# A nanobody against a Dicer-like domain, one mutant at a time

An arginine stood out on one strand of the target, long and charged between an isoleucine and a glycine. It belonged to the dsRNA-binding fold domain of Dicer-like protein 1 from Aspergillus clavatus, and the binder was a 122-residue nanobody.

Target sequence: AIAILARYASSLQYEKETTPQATYVVQSVGNTYVCEVILPEKSPIRGLTGSPAIRKSIAKQSAAFDTCLLLRRHKLLDDFFKSIYHKRLPA

Starting nanobody: AVQLQASGGGFVQPGGSLRLSCAASGFSLGNLGSNWFRQAPGKEREFVSEIGSLVERTYYADSVKGRFTISRDNSKNTVYLQMNSLRAEDTATYYCAKSKVSTSDEELYDYWGQGTQVTVSS

In silico complex, binder last:
Amino acid sequence: AIAILARYASSLQYEKETTPQATYVVQSVGNTYVCEVILPEKSPIRGLTGSPAIRKSIAKQSAAFDTCLLLRRHKLLDDFFKSIYHKRLPA
Amino acid sequence: AVQLQASGGGFVQPGGSLRLSCAASGFSLGNLGSNWFRQAPGKEREFVSEIGSLVERTYYADSVKGRFTISRDNSKNTVYLQMNSLRAEDTATYYCAKSKVSTSDEELYDYWGQGTQVTVSS
């Protein structure tokens, strides 16, 4: 899922000075960890806050997985989990 | 139960300013992103602004960019919308909403407050 999001984020690249990236922020919330997935501003879905998990790695992986499913549900990833924005290259 | 309380609306002349507040009770704002939407009579509800849940990142509709500023105060569990240089077309009921998804799509928001009326007129 993390690799899929990295490729999705890079597919939104237009400007030379910035490299669009998926960013992950993990914080403690009570006895758990929560990860926020942050996508480039040009994405229609700009991010998702994942479910609490007992480990940081689980929080990150589950947030990335849920974000891929959300992007797929909204047709921003195709049936093979590739970004629809790669298909916008000029002829 | 989760409650969102939107306030701060009012009557203001064009060019004026208002600050809206959205106070949450029953849960912490730190785990959810916060959003403002507005709806004028006879029109669809439209996205206005959003502030992120864990990272203070802000997004604005093009129609309000440069005039509106969203912020939050986690110690008060409250999100604010500072509206400057108001125009007649800003007249609407303003709603605050919360979701784990950061998006302009209102259908992905599960928690909504009651609206607060903003009227911009001479």

Every structure here was computed, and every change in binding reflected how a prediction model rated that variant's interface, with nothing measured. Each mutant was built on the best design so far, called the reference, and compared with it. Residues were numbered sequentially along each chain, without an antibody scheme.

## S34T/R57N

Predicted affinity decreased with S34T/R57N. The pair added a methyl group at binder position 34 in CDR1 and replaced Arg57 in CDR2 with a short, neutral amide. Neither the starting nanobody nor this mutant could be placed reliably on the target, so no contacts explained the loss. The start remained the reference.

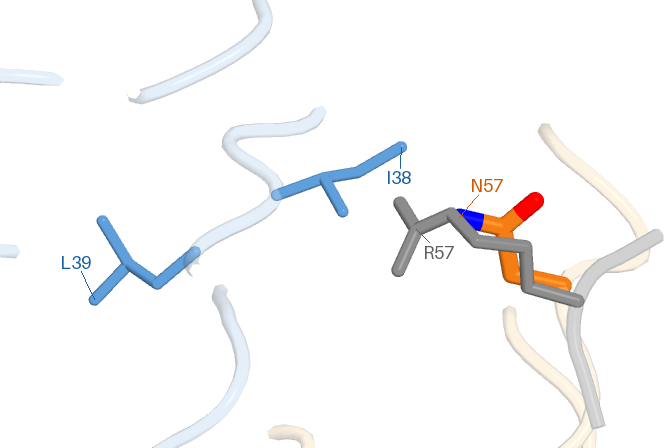
R57N is shown with target Ile38 and Leu39, with the old side chain in gray, the new one in orange and target residues in blue. These views use one predicted model apiece and draw its polar contacts as dashes; the text follows the consensus of the predictions, so the two can differ.

## L54H/T103Q

L54H/T103Q also had lower predicted affinity than the start and was dropped. It put a polar ring in place of a CDR2 leucine and a longer amide in place of a CDR3 threonine. The binding mode stayed uncertain, and neither substitution could be blamed alone.

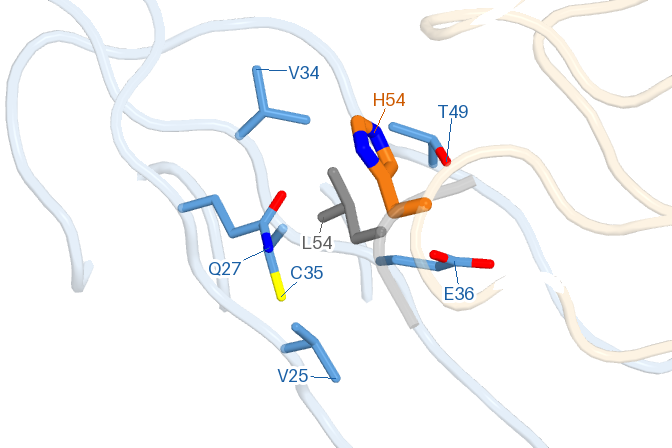
L54H is shown with target Val25, Gln27, Val34, Cys35, Glu36 and Thr49.

## N31Y

With N31Y in CDR1, predicted affinity was slightly higher. The nanobody now took up a defined position, with its Tyr31 resting against target Thr49. A ring offers a broader surface than asparagine for covering a strand, which may have helped seat the loop. This mutant became the reference.

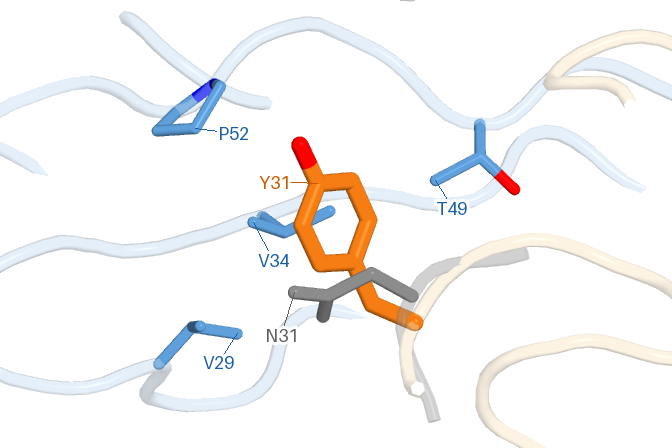
N31Y is shown with target Val29, Val34, Thr49 and Pro52.

## S104Q

S104Q in CDR3 left predicted affinity essentially unchanged. Binder Ser104 had formed a hydrogen bond with target Arg46, whereas the longer glutamine only grazed that arginine and target Pro44. Elsewhere, the backbones of binder Tyr31 and Val55 gained hydrogen bonds to target Thr49 and Glu36, respectively, and binder Leu54 shifted from target Val34 to Val25. These gains may have offset the lost bond. The reference kept its serine.

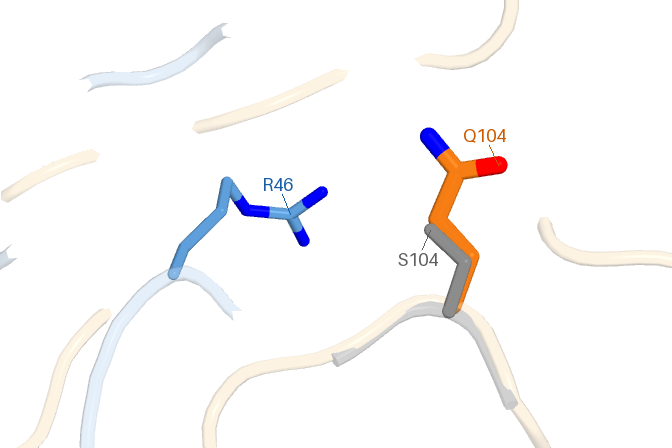
S104Q is shown with target Arg46.

## Y31F

Predicted affinity held about level with Y31F, which removed the hydroxyl from the CDR1 ring. Binder Tyr31 had lain against target Thr49, while Phe31 lay against target Val29 and Val34, suitable partners for a nonpolar side chain. The ring therefore seemed to matter more than its hydroxyl. Tyrosine stayed in the reference.

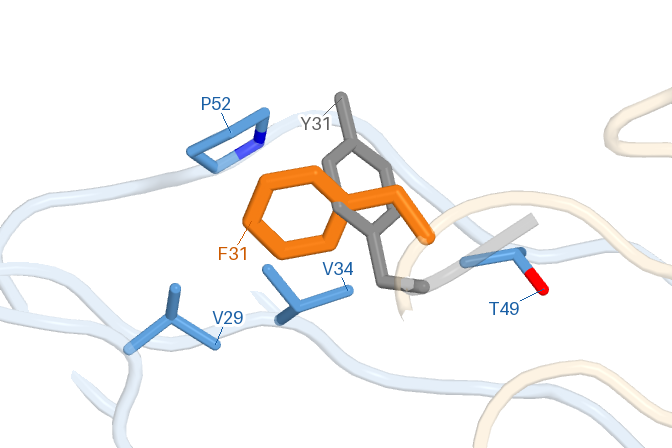
Y31F is shown with target Val29, Val34, Thr49 and Pro52.

## R57G

R57G decreased predicted affinity and was not kept. In the reference, binder Arg57 reached from CDR2 to form a salt bridge with target Glu36 and leaned on target Ile38. Glycine could supply neither interaction, and the mutant had no dependable docking position. Losing the long side chain was a plausible cause, although glycine may also have loosened the loop.

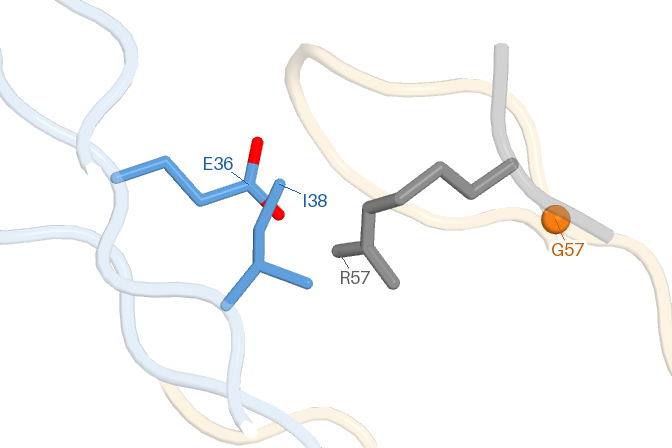
R57G is shown with target Glu36 and Ile38.

## G30K/L32Y

The CDR1 pair G30K/L32Y gave a slight increase in predicted affinity. Neither original residue had made a lasting contact with the target. Afterwards, binder Lys30 merely brushed target Val29, and binder Tyr32 still had no stable partner there.

New packing appeared elsewhere, between binder Tyr31 and target Val34 and between binder Val101 and target Leu48. The benefit may thus have come from repositioning the loops, though the share of each substitution was unknown. Both were carried into the new reference.

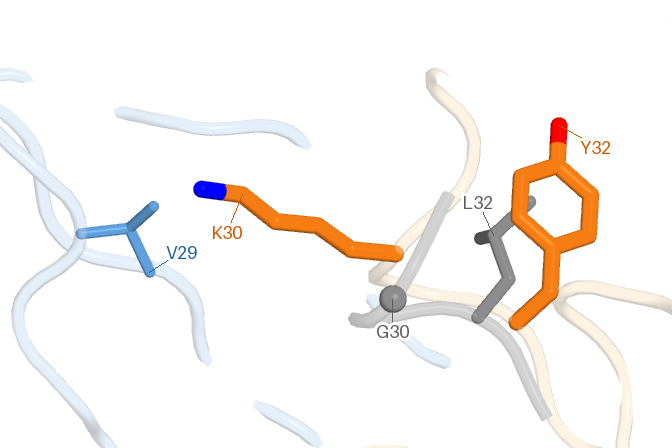
G30K and L32Y are shown with target Val29.

## R57Y/T103E

Predicted affinity was far lower for R57Y/T103E. Binder Arg57 had rested on target Ile38, and binder Thr103 in CDR3 had hydrogen-bonded to the backbone of target Pro44. With both replaced, the nanobody could no longer be placed with confidence.

A charged glutamate cannot donate a hydrogen bond to a backbone carbonyl as threonine can, and a rigid tyrosine cannot bend along a surface as arginine can. Either substitution, or both, could have caused the loss. The reference stood.

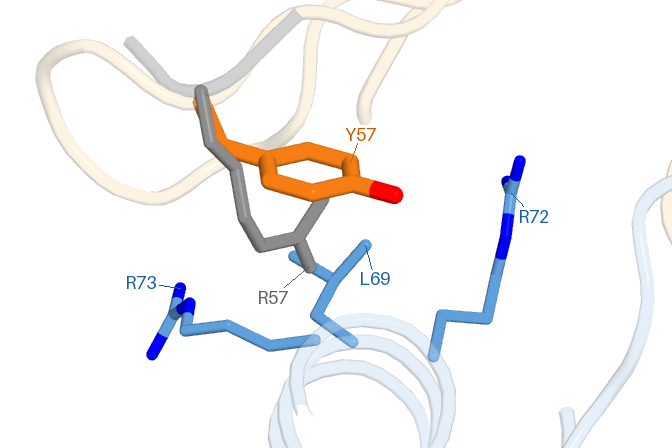
R57Y is shown with the old binder laid onto the new pose, alongside target Leu69, Arg72 and Arg73.

## S34T

On its own, S34T decreased predicted affinity. Neither serine nor threonine at this CDR1 position held a contact with the target, but binder Val101 lost its packing against target Leu48. The branched side chain may have crowded its neighbours within the nanobody and disturbed CDR3. This suggested that S34T could have contributed to the earlier S34T/R57N loss. Serine was retained.

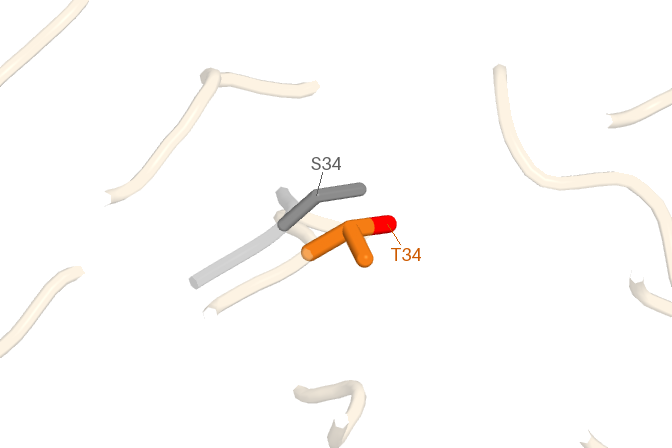
S34T is shown with no target residue close enough to be drawn.

## L54H

L54H alone made little difference to predicted affinity. Binder Leu54 had packed against target Val34 and Glu36, with a hydrogen bond from its backbone to the glutamate. His54 instead lay against target Val29 and bonded through its backbone to target Gln27.

The rearrangement spread. Binder Val55 gained a backbone hydrogen bond to target Gln27 and packing on target Glu36, and binder Tyr31 reached target Pro52. Meanwhile, binder Ser53 lost its bond to target Thr49, and binder Val101 left target Leu48. One set of contacts had apparently been traded for a comparable one, and leucine stayed.

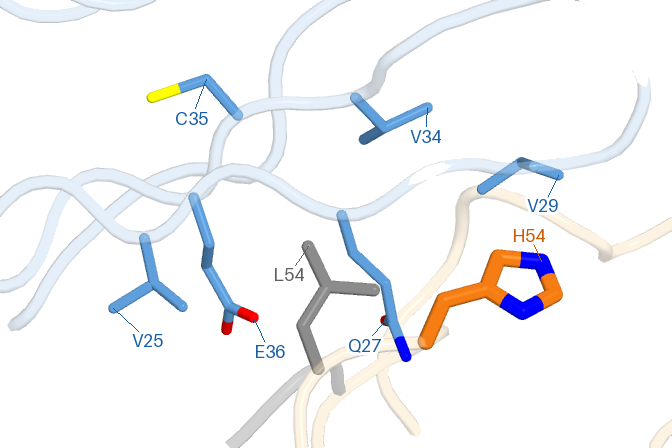
L54H is shown with target Val25, Gln27, Val29, Val34, Cys35 and Glu36.

## G33A

Predicted affinity increased with G33A, and this mutant became the reference. Neither glycine nor alanine at this CDR1 position engaged the target consistently. Binder Arg57 gained a hydrogen bond to the backbone of target Arg46, while binder Tyr31 and Val101 lost their packing on target Val34 and Leu48, respectively.

Alanine restricts the backbone more than glycine does, so it may have steadied CDR1 in a useful shape. The Val101 contact had now disappeared in mutants with lower, similar and higher predicted affinity, which made it a poor explanation for any of them.

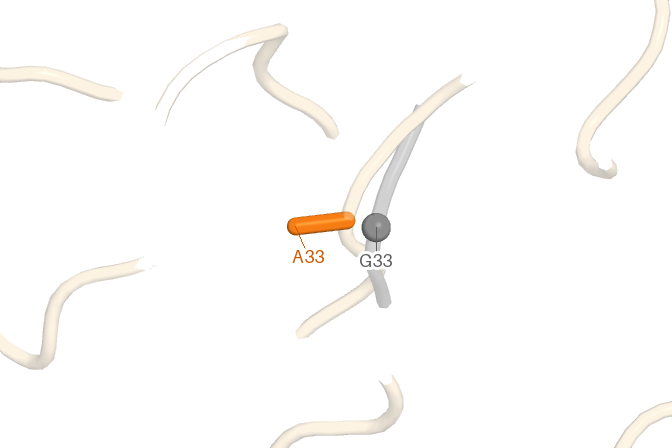
G33A is shown with no target residue near enough to be drawn.

## Y109M

Y109M in CDR3 brought a further increase in predicted affinity and was carried forward. Neither the tyrosine nor the methionine kept in touch with the target, and the only contact change was that binder Leu54 came off target Val34. The contacts did not explain the gain. Conceivably, the slimmer, more flexible side chain let CDR3 settle more comfortably.

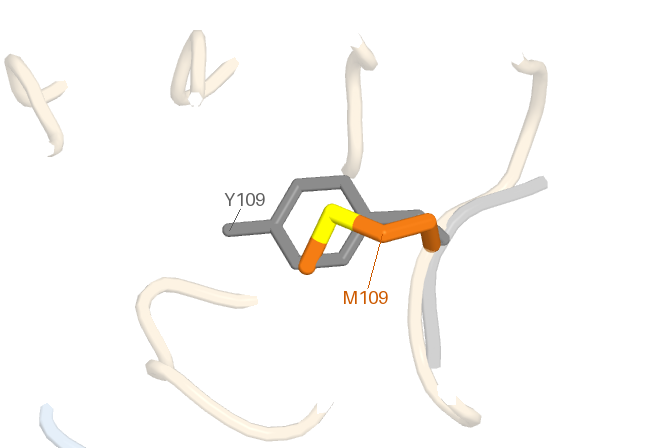
Y109M is shown without target residues, as none lay close enough to be drawn.

## R57M

With R57M, predicted affinity was about the same. Binder Arg57 had packed on target Ile38 and hydrogen-bonded to the backbones of target Leu39 and Arg46. Methionine lost those bonds and only skimmed Ile38. Nearby, the backbone of binder Ser53 gained a bond to target Glu36, and binder Leu54 moved from target Val25 to Val34.

The positive charge therefore appeared dispensable in this background. Set beside the losses with glycine and with the pairs containing asparagine or tyrosine, the result suggested that a long, flexible side chain suited the position. Arginine remained in the reference.

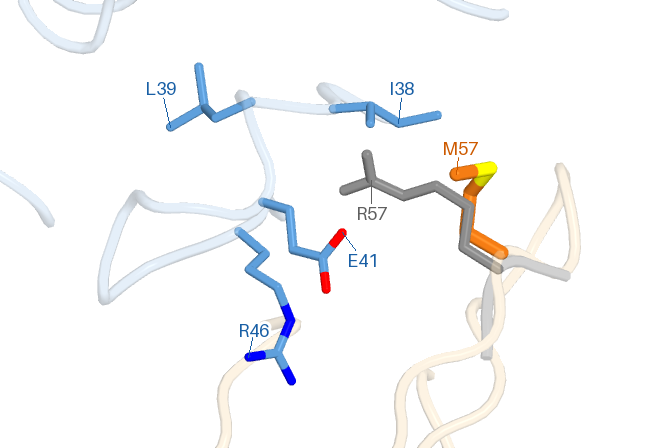
R57M is shown with target Ile38, Leu39, Glu41 and Arg46.

## K100S

The CDR3 mutant K100S had lower predicted affinity and was set aside. Both lysine and serine made the same backbone-to-backbone hydrogen bond with target Thr49. The differences lay in CDR2, where binder Leu54 moved from target Val25 to Val34 and binder Arg57 lost its bond to the backbone of target Leu39.

Similar changes had been tolerated in R57M, so they did not readily account for the decrease. Lysine's bulk or charge may have supported the interface in a way that a small serine could not.

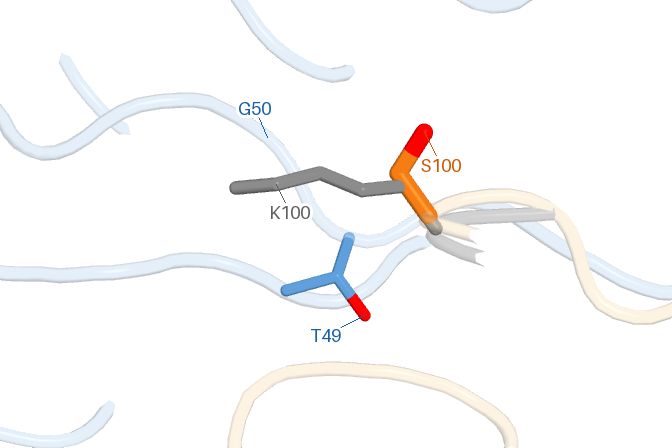
K100S is shown with target Thr49 and Gly50.

## Y31F/S53G

Y31F/S53G produced no clear change in predicted affinity. Binder Phe31 kept the tyrosine's packing on target Val29 and added a backbone hydrogen bond to target Thr49. In CDR2, binder Ser53 had bonded to target Glu36 and Thr49, whereas Gly53 bonded only to the glutamate, through its backbone. Binder Leu54 also lost its packing on target Val25.

Both polar target residues still had partners, so backbone groups may have compensated for the missing serine hydroxyl. Neither substitution was adopted.

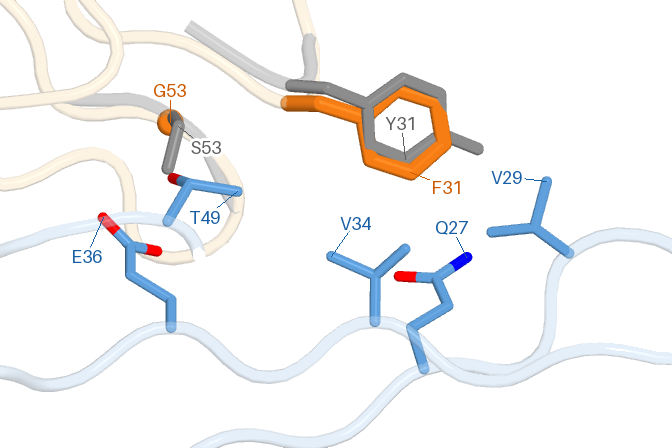
Y31F and S53G are shown with target Gln27, Val29, Val34, Glu36 and Thr49.

## Y31F/K100H

Predicted affinity was likewise little changed by Y31F/K100H. Binder Phe31 again covered target Val29, as tyrosine had. Binder His100 preserved the main-chain hydrogen bond with target Thr49 and added packing against target Leu48.

Since histidine is largely uncharged at neutral pH, the contrast with serine hinted that size counted for more than charge at position 100, although K100H was never tested alone. The reference was unchanged.

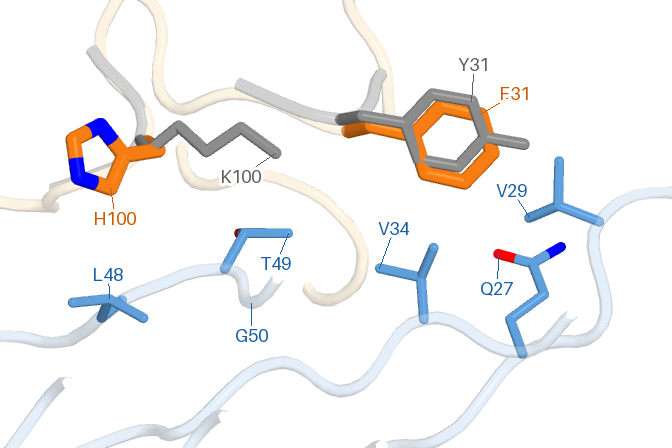
Y31F and K100H are shown with target Gln27, Val29, Val34, Leu48, Thr49 and Gly50.

## G30K/N31Y/L32Y/G33A/Y109M

The best design overall carried G30K/N31Y/L32Y/G33A/Y109M. Its predicted affinity was far higher than that of the start, and its interface was modelled with moderate confidence.

Final nanobody: AVQLQASGGGFVQPGGSLRLSCAASGFSLKYYASNWFRQAPGKEREFVSEIGSLVERTYYADSVKGRFTISRDNSKNTVYLQMNSLRAEDTATYYCAKSKVSTSDEELMDYWGQGTQVTVSS

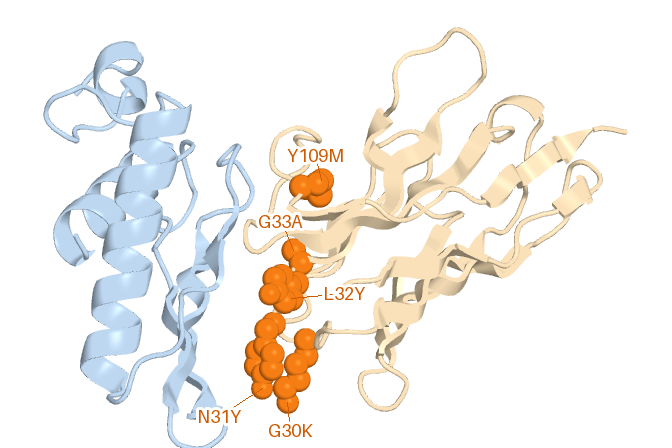
The whole final complex is shown with the target in pale blue, the binder in pale orange and the side chains that differ from the start as orange spheres.

## What the predictions favored

In the final model, target Arg46 was the hub. It formed a salt bridge with binder Glu50, hydrogen-bonded to binder Ser104 and packed against binder Tyr59. CDR3 ran alongside its strand, pairing the backbone of binder Lys100 with target Thr49 and that of binder Ser102 with target Arg46 and Gly47. Binder Thr103 bonded to the backbone of target Pro44. Nonpolar side chains reached toward the helix, with binder Val101 on target Ile45 and Leu70 and binder Leu108 on target His74. Most of these binder positions were never varied, so their importance rested on the model alone.

CDR2 covered the neighbouring strands. Binder Ser53 and the backbones of Leu54 and Val55 supplied hydrogen bonds to target Glu36, while the two aliphatic side chains between them covered target Val25, Gln27 and Ile38.

Around that core, the predictions favored a binder with an aromatic ring at 31, a long, flexible side chain at 57 and something larger than serine at 100. Away from direct contact, they favored alanine at 33, serine at 34 and methionine at 109, and the Lys30/Tyr32 pair added a slight benefit. Histidine at 54 and glutamine at 104 were tolerated singly, without gain. The predictions argued against threonine at 34, glycine at 57, serine at 100 and both pairs that replaced Thr103, above all R57Y/T103E.